Q: The target is carnitinyl-CoA dehydratase from Mycobacteriaceae, with this sequence: MSVAALVERHGNVMVITINRPEARNAVNAAVGTAVGDALEQAQHDPEIRAVVITGAGDKSFCAGADLKAISRRENLYHPDHPEWAFAGYVRHFIDKPTIAAVNGTALGGGTELALASDLVVAEERAKFGLPEVKVGLIAGAGGVFRIVHQLPARSHWRCC

The starting minibinder is: SSEEAKELAEYLRKNLKGVSVEQIEINGKPVLIVDVKDKTAIIIFQEDNRADLILIDKDGKLDPIFLPDMKIEEVLEYIKSLN

The two are predicted to dock like this:
Amino acid sequence: MSVAALVERHGNVMVITINRPEARNAVNAAVGTAVGDALEQAQHDPEIRAVVITGAGDKSFCAGADLKAISRRENLYHPDHPEWAFAGYVRHFIDKPTIAAVNGTALGGGTELALASDLVVAEERAKFGLPEVKVGLIAGAGGVFRIVHQLPARSHWRCC
Amino acid sequence: SSEEAKELAEYLRKNLKGVSVEQIEINGKPVLIVDVKDKTAIIIFQEDNRADLILIDKDGKLDPIFLPDMKIEEVLEYIKSLN
Repeated sequence: MSVAALVERHGNVMVITINRPEARNAVNAAVGTAVGDALEQAQHDPEIRAVVITGAGDKSFCAGADLKAISRRENLYHPDHPEWAFAGYVRHFIDKPTIAAVNGTALGGGTELALASDLVVAEERAKFGLPEVKVGLIAGAGGVFRIVHQLPARSHWRCC
Repeated sequence: SSEEAKELAEYLRKNLKGVSVEQIEINGKPVLIVDVKDKTAIIIFQEDNRADLILIDKDGKLDPIFLPDMKIEEVLEYIKSLN
């Protein structure tokens, strides 16, 4: 049985991988629960200094809300924490840096997930499907691109 | 490359005191997570002996430092300067 999100701890960094590559890493209830729980663990674990979130595979970071789950009337928010909003992440308070490692396409809520992070590091192949988002790109080694955007007042990290 | 990441990790473990190094792979790229004093460095390895460096303070009060497209030797010297 594959898990909806992989959660790994490497030194002082937690790495969260949305793990539904066959569904373009779309967010269903299982993803929202797994990601939300992991981020809350990171918030309260003094050994964790930062969180990286990414998508499994090489095609998609996150395609947004799982439309099949919505058609089944599935609640996509964390059942105990609807205030965390999309993917249990987008409005989830954490006072540690969050980094979105955007490995591929981000659509709709997937773009919102990336931009809710303090820093975005994107692969050259990454695409963002949220037309009102203003983006700046700084090319990095190996085709990695960074996105600069305005962040909430409580976050002062540069979007790269 | 994975070989460059392994070489840097071994060097750091052998030559710097109080440094913890873990090598992982994110999206097919080698990554080192380096804990040195009150900072954590995330090193994302690219092609041609280059890497991106993200530096994070333990207490989270300072903005992360992002240094893209560094030569591996520059990354090494930066980590040494923190120790």

All structures and binding outcomes here are computed, not measured.

What does glycine in place of the binder's Asn27 do?

A: This loop residue has no assignable contacts, since the starting design docks in no reliable way. Computed binding goes up sharply, and the variant becomes the template, the best design so far, on which further substitutions are made. Gly27 lightly brushes target Thr54, Gly55, Asn103 and Glu123. Its small size and flexibility probably let the loop settle there.

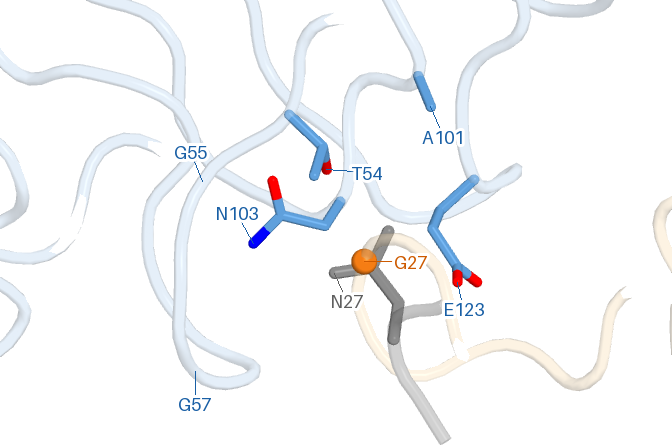
Glycine (orange) in place of Asn27 (gray), with target residues including Thr54, Gly55, Asn103 and Glu123 in blue. These views use one predicted model apiece and draw its polar contacts as dashes; the text follows the consensus of the predictions, so the two can differ.

Q: And threonine in place of Leu67?

A: Leu67, on the binder's fifth strand, makes no lasting target contact. Predicted affinity is lower, so leucine stays. Threonine makes none either, but the binder shifts and its Thr40 loses a hydrogen bond to target Asn12. The effect is presumably indirect.

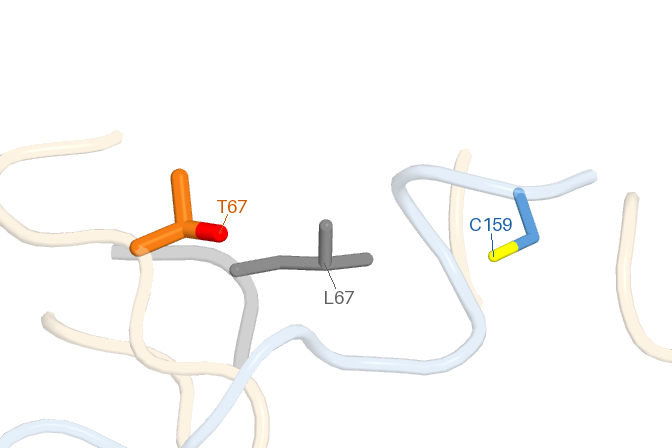
Threonine in place of Leu67, with target Cys159.

Q: What about histidine in place of Ile33?

A: Ile33, on the second strand, rests against target His10 and Val13. Computed binding goes down steeply, and the binder can no longer be placed reliably. A polar ring probably fits this patch less well than a branched hydrocarbon.

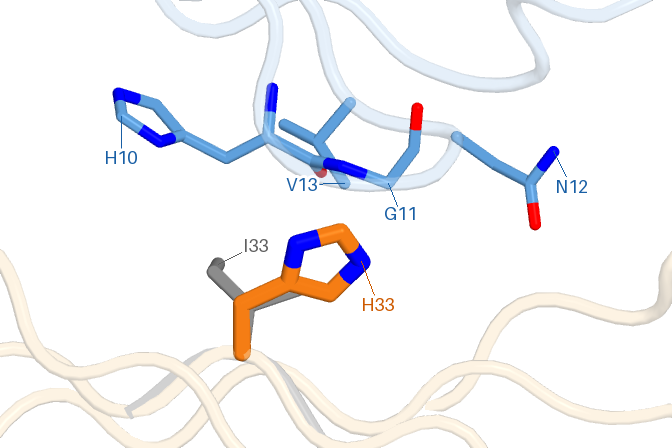
Histidine in place of Ile33, overlaid on the template's pose, with target His10, Gly11, Asn12 and Val13.

Q: How does aspartate in place of Glu22 fare?

A: Glu22, on the first strand, lies against target His10 and hydrogen-bonds to it. Predicted affinity is lower. Aspartate still touches His10 but bonds to the target's Gly11 backbone instead, while binder Thr40 switches from target Asn12 to Arg49. The charge is unchanged, so this rearrangement may be the cost.

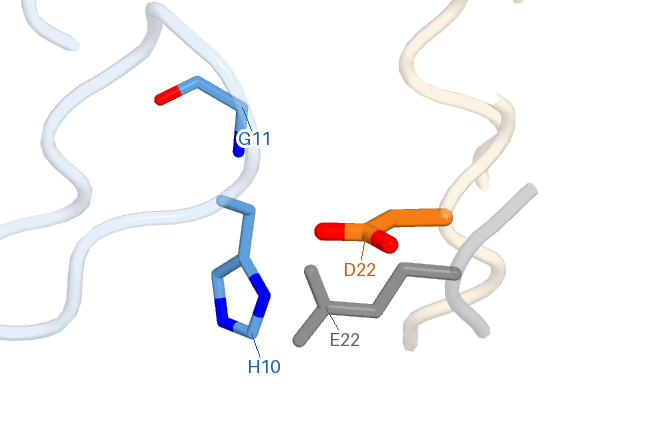
Aspartate in place of Glu22, with target His10 and Gly11.

Q: This round puts asparagine in place of Gly27, valine in place of Ile65 and tyrosine in place of Phe66. What happens?

A: Gly27 skims the target around Thr54. On the fifth strand, Ile65 grazes target Trp157, and Phe66 sits against target Leu119, Val121 and Trp157. Predicted affinity is much lower. In a shifted pose, Asn27 hydrogen-bonds to target Thr54, Val65 has no stable partner, and Tyr66 meets target Val121, Arg146 and Ile147. Binder Ile26 leaves target Val15 and Val52. Restoring asparagine is a plausible cause, given the first round, but the other substitutions may contribute.

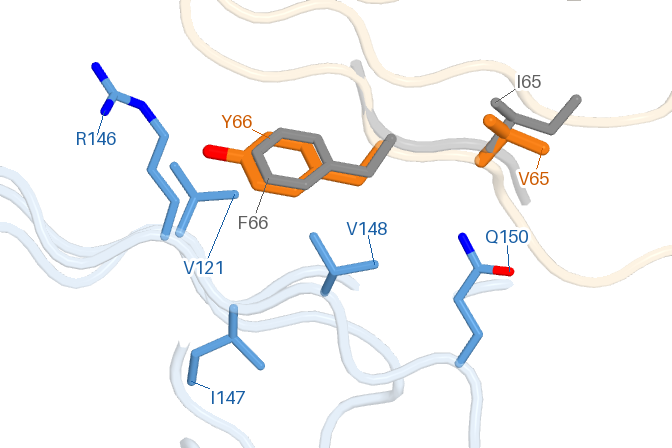
Tyrosine in place of Phe66 and valine in place of Ile65, with the old binder overlaid on the new pose beside target Val121, Arg146 and Ile147.

Q: What of isoleucine in place of Glu22, threonine in place of Ile24 and threonine in place of Ile44?

A: Glu22 and Ile24 both contact target His10, and Ile44, on the third strand, meets target Val121. Computed binding goes down a long way, leaving no dependable pose. Making hydrophobic contacts smaller and more polar could explain it, though no substitution can be singled out.

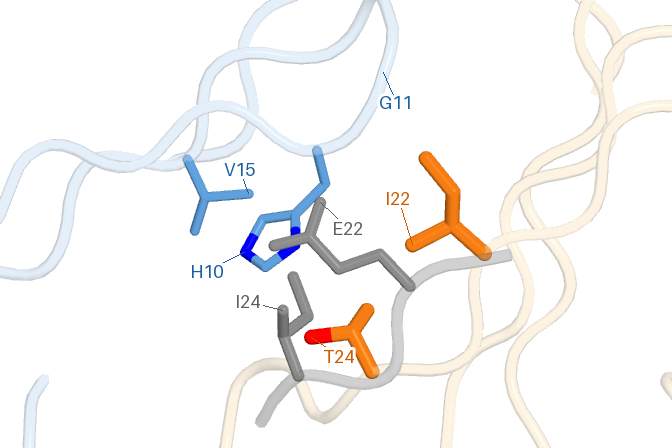
Isoleucine in place of Glu22 and threonine in place of Ile24, with target His10, Gly11 and Val15.

Q: And glycine in place of Pro64, glutamate in place of Ile65 and lysine in place of Phe66?

A: Loop residue Pro64 leans on target Pro97 and Trp157, Ile65 grazes Trp157, and Phe66 covers target Leu119, Val121 and Trp157. Predicted affinity is about the same, and the template stays. Gly64 and Glu65 make no lasting contact, while Lys66 lies against target Leu119 and Arg146. New contacts may offset the losses: binder Lys61 bonds to the target's Asp95 backbone, and binder Leu62 reaches Pro97.

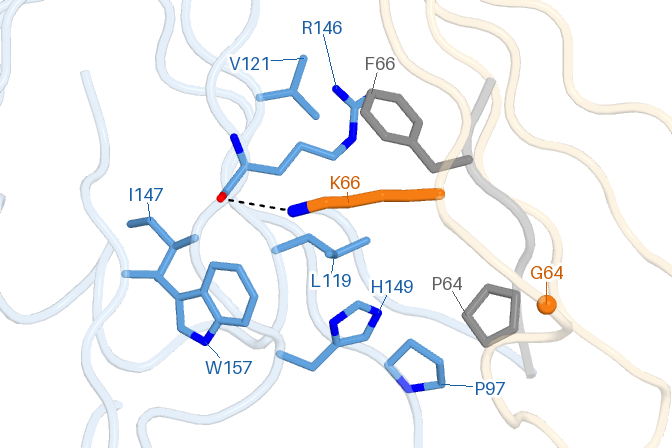
Lysine in place of Phe66 and glycine in place of Pro64, with target Pro97, Leu119, Val121, Arg146 and Trp157.

Q: What does histidine in place of Lys29 do?

A: Lys29, on the second strand, rests on target Glu123, close to the like charge of target Arg125. Computed binding goes down. Histidine hydrogen-bonds to Glu123, but the binder moves and its Ile26 comes off target Val15 and Val52. The lost hydrophobic packing may outweigh the new bond.

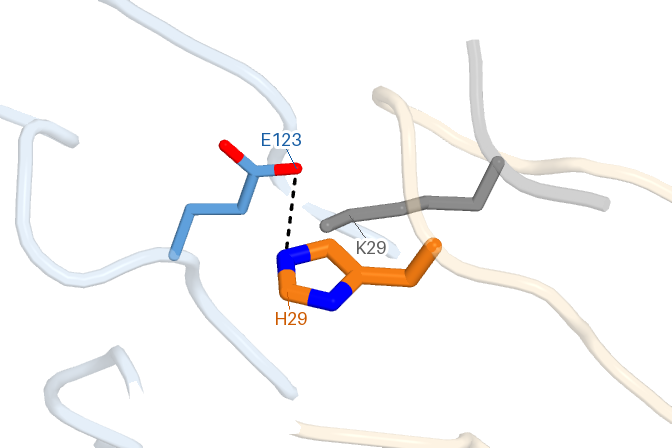
Histidine in place of Lys29, with target Glu123.

Q: How about tryptophan in place of Ile26, histidine in place of Ile33 and asparagine in place of Lys58?

A: Ile26, on the first strand, nestles against target Val15, Val52 and Thr54. Ile33 meets target His10 and Val13, and loop residue Lys58 bonds through its backbone to target Arg49. Predicted affinity is far lower, with no trustworthy placement. Histidine at 33 does that alone, so the other substitutions cannot be judged.

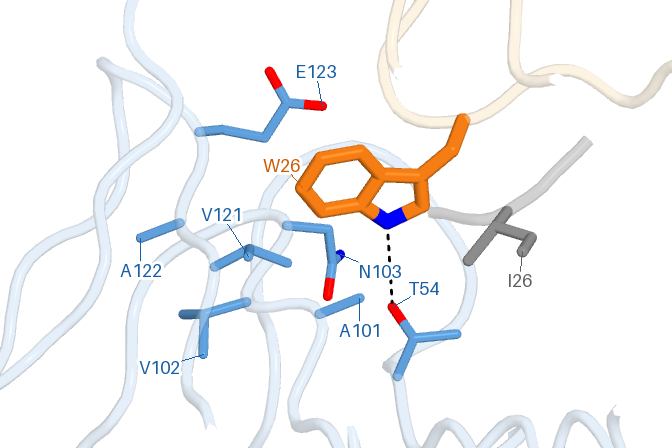
Tryptophan in place of Ile26, with target Thr54, Ala101, Asn103 and Val121.

Q: And glutamine in place of Glu22?

A: Glu22 touches and hydrogen-bonds to target His10. With the neutral amide, computed binding goes down. Glutamine keeps the touch without the bond, and the pose shifts, adding contacts with target Arg49. As with aspartate, the wider rearrangement may be responsible.

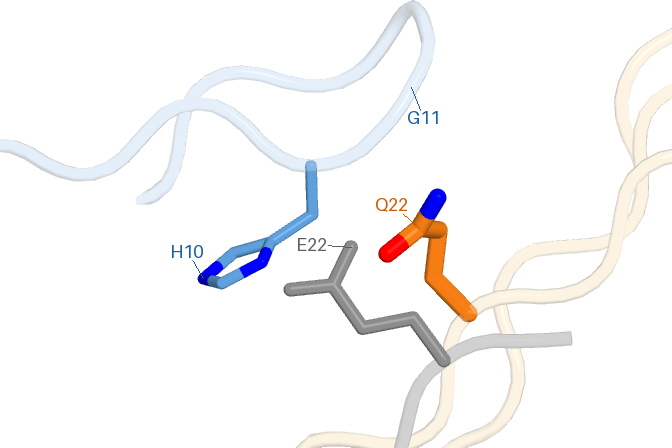
Glutamine in place of Glu22, with target His10 and Gly11.

Q: What comes of proline in place of Asp57?

A: Asp57, on the fourth strand, only just reaches target Arg49. Predicted affinity is lower. Proline keeps that faint contact, but the binder shifts, bringing its Glu47 near the like charge of target Glu124. Proline lacks a backbone amide hydrogen and may distort the strand.

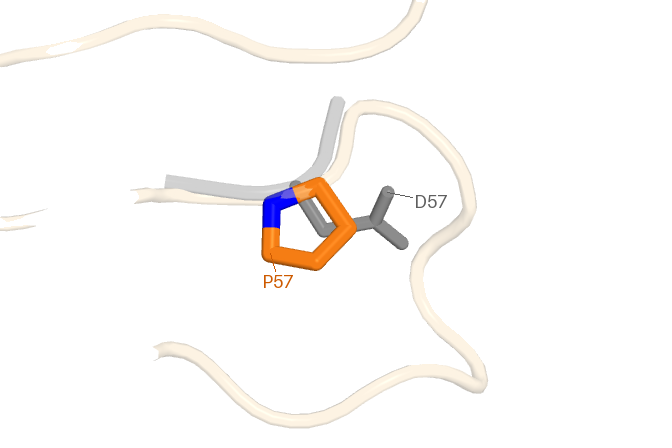
Proline in place of Asp57, with no target residue near enough to show.

Q: And glutamate in place of Pro68?

A: Pro68 sits in a loop with no persistent target contact. Computed binding goes down. Glutamate finds no partner either, so the contacts do not explain the result.

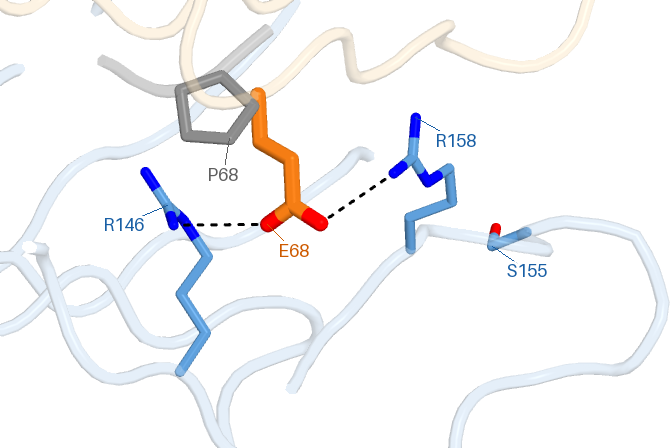
Glutamate in place of Pro68, with target Arg146, Ser155 and Arg158.

Q: What about glutamate in place of Asp35, serine in place of Glu47 and isoleucine in place of Leu62?

A: Asp35, on the second strand, grazes target Asn12. Glu47, on the third, and loop residue Leu62 have no lasting contacts. Predicted affinity is higher, and all three enter the template. Glu35 lies against Asn12, bonds to its backbone and forms a salt bridge with target Arg49. Ser47 stays free, and Ile62 brushes target Pro97. Glutamate's longer reach is a plausible reason, though untested alone. Binder Thr40 again trades Asn12 for Arg49, so that switch need not be harmful.

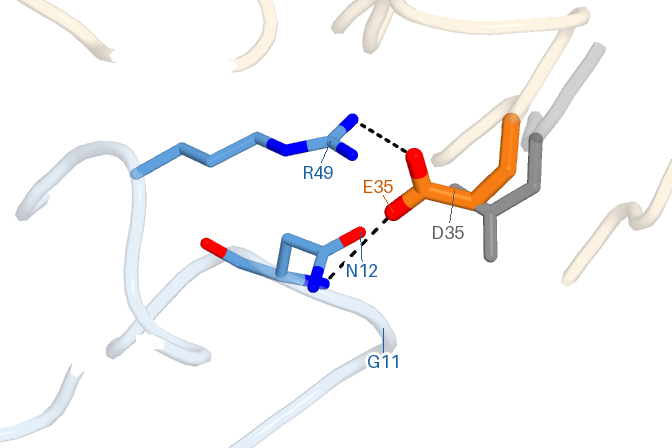
Glutamate in place of Asp35, with target Gly11, Asn12 and Arg49.

Q: How does serine in place of Gly60 fare?

A: This loop glycine lightly touches target Arg49, Asp95, Lys96 and Pro97. Computed binding goes up, and serine joins the template. It merely skims Asp95 and Lys96, so contacts do not account for the gain. It may steady the loop.

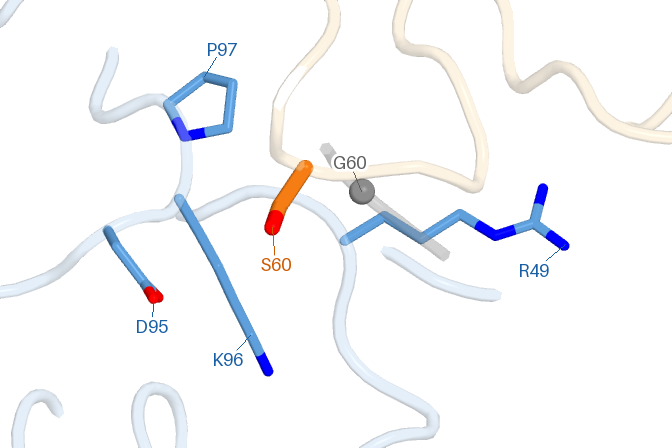
Serine in place of Gly60, with target Arg49, Asp95, Lys96 and Pro97.

Q: This round has valine in place of Ile54, methionine in place of Ile56 and valine in place of Leu67. What follows?

A: On the fourth strand, Ile54 presses against target Ile99 and Leu119, and Ile56 against target Arg49, Ala50 and Pro97. Leu67 has no regular partner. Predicted affinity is much lower. Val54 keeps Ile99 but exchanges Leu119 for target Trp157, Met56 retains only Ala50, and Val67 remains unengaged. Poorer hydrophobic fit is a likely cause, but the individual effects are unresolved.

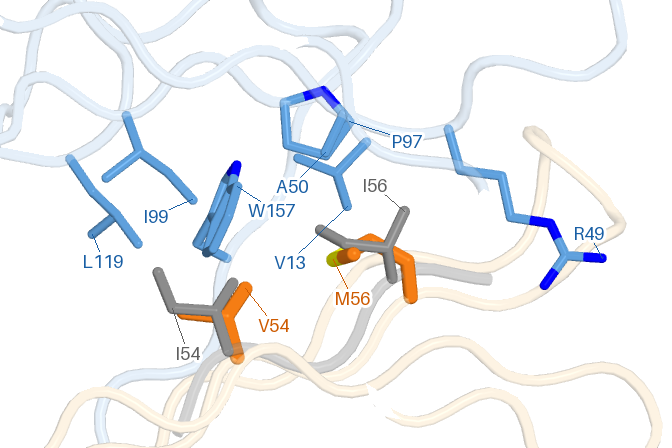
Methionine in place of Ile56 and valine in place of Ile54, with target Arg49, Ala50, Pro97, Ile99 and Leu119.

Q: And tyrosine in place of Lys39?

A: Lys39, on the third strand, makes glancing contact with target Arg49. Computed binding goes down. Tyrosine touches Arg49 just as faintly, leaving no evident explanation.

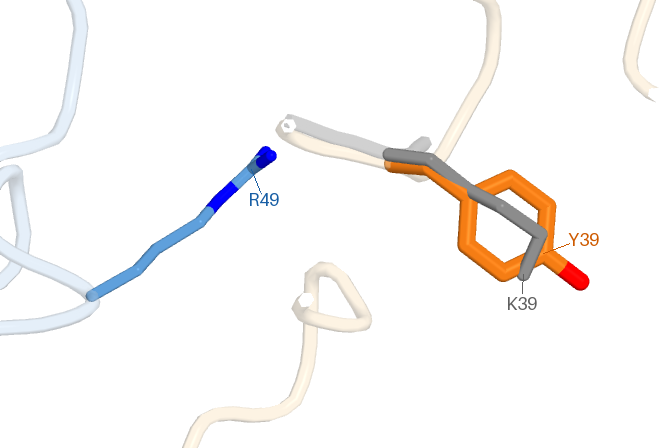
Tyrosine in place of Lys39, with target Arg49.

Q: What does serine in place of Glu22 do?

A: Glu22 still rests on target His10 and bonds to it. Predicted affinity is essentially unchanged, and the template keeps glutamate. Serine only brushes target His10 and Gly11, so the bond seems dispensable in this template, and its loss alone may not explain the aspartate and glutamine results.

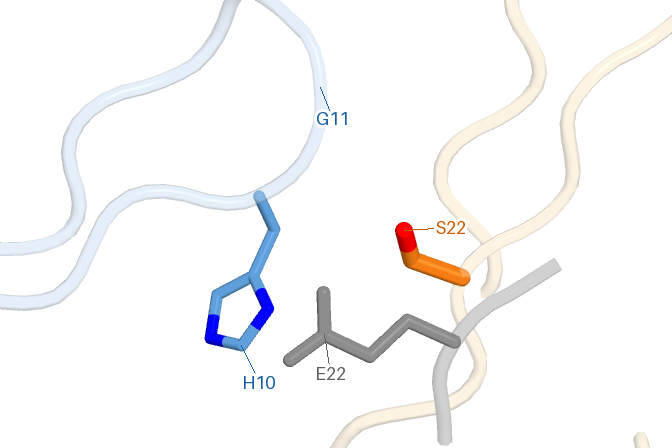
Serine in place of Glu22, with target His10 and Gly11.

Q: And glutamate in place of Ile65, by itself?

A: In the current template, Ile65 has no sustained target contact. Computed binding goes down. Glutamate has none either, but binder Phe66 leaves target Leu119, while binder Glu22 gains a bond to the target's Gly11 backbone. The substitution may unsettle its neighbour's packing.

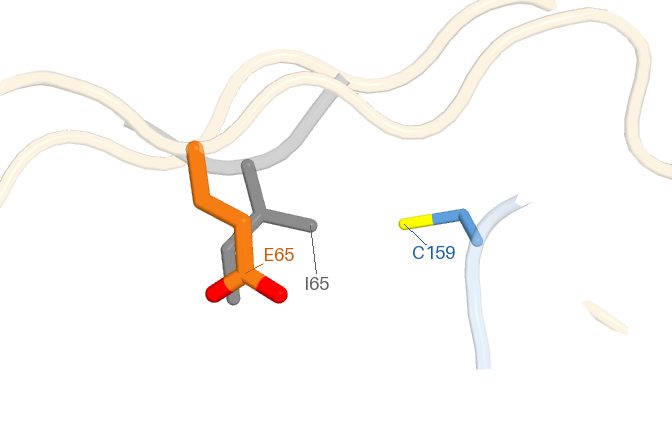
Glutamate in place of Ile65, with target Cys159.

Q: Which design is best overall?

A: It is the template carrying Gly27, Glu35, Ser47, Ser60 and Ile62. Its predicted affinity is far higher than the starting design's, and its interface is modelled with confidence.

Its sequence is: SSEEAKELAEYLRKNLKGVSVEQIEIGGKPVLIVEVKDKTAIIIFQSDNRADLILIDKDSKIDPIFLPDMKIEEVLEYIKSLN

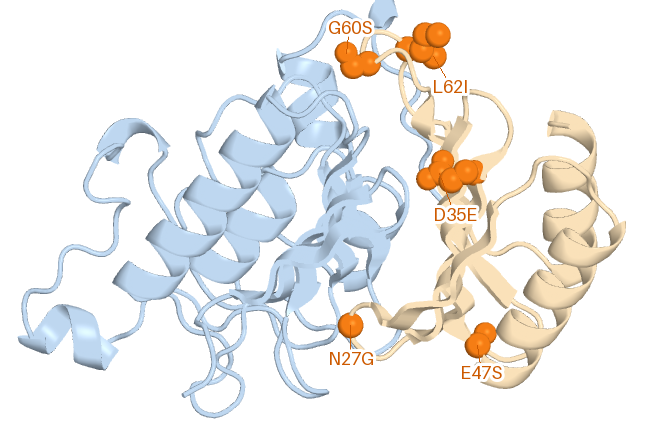
The final complex, with the target pale blue, the binder pale orange and side chains that differ from the start as orange spheres.

Q: What does this target want from a binder?

A: The predictions favor a sheet of branched hydrophobic side chains: binder Ile24 and Ile33 on target His10, Ile33 and Ile42 on target Val13, Ile26 on target Val15 and Val52, Ile44 on target Val121, Ile54 on target Ile99 and Leu119, and Ile56 on target Ala50 and Pro97. Binder Pro64 and Phe66 extend this surface, though one combined replacement is tolerated.

Around it, they favor polar partners: binder Glu35 reaching target Asn12 and Arg49, Thr40 bonding to target Arg49, Asp63 bonding to target His156, and Lys29 against target Glu123. Binder position 22 accepts glutamate or serine, and the loops do better with glycine at 27 and serine at 60.

They disfavor histidine at 29 or 33, aspartate or glutamine at 22, proline at 57, tyrosine at 39, and the tested combinations that replace the sheet's contacting isoleucines. Even substitutions at 65, 67 and 68, made where there is no lasting contact, lower predicted affinity, so such positions cannot be assumed free to change.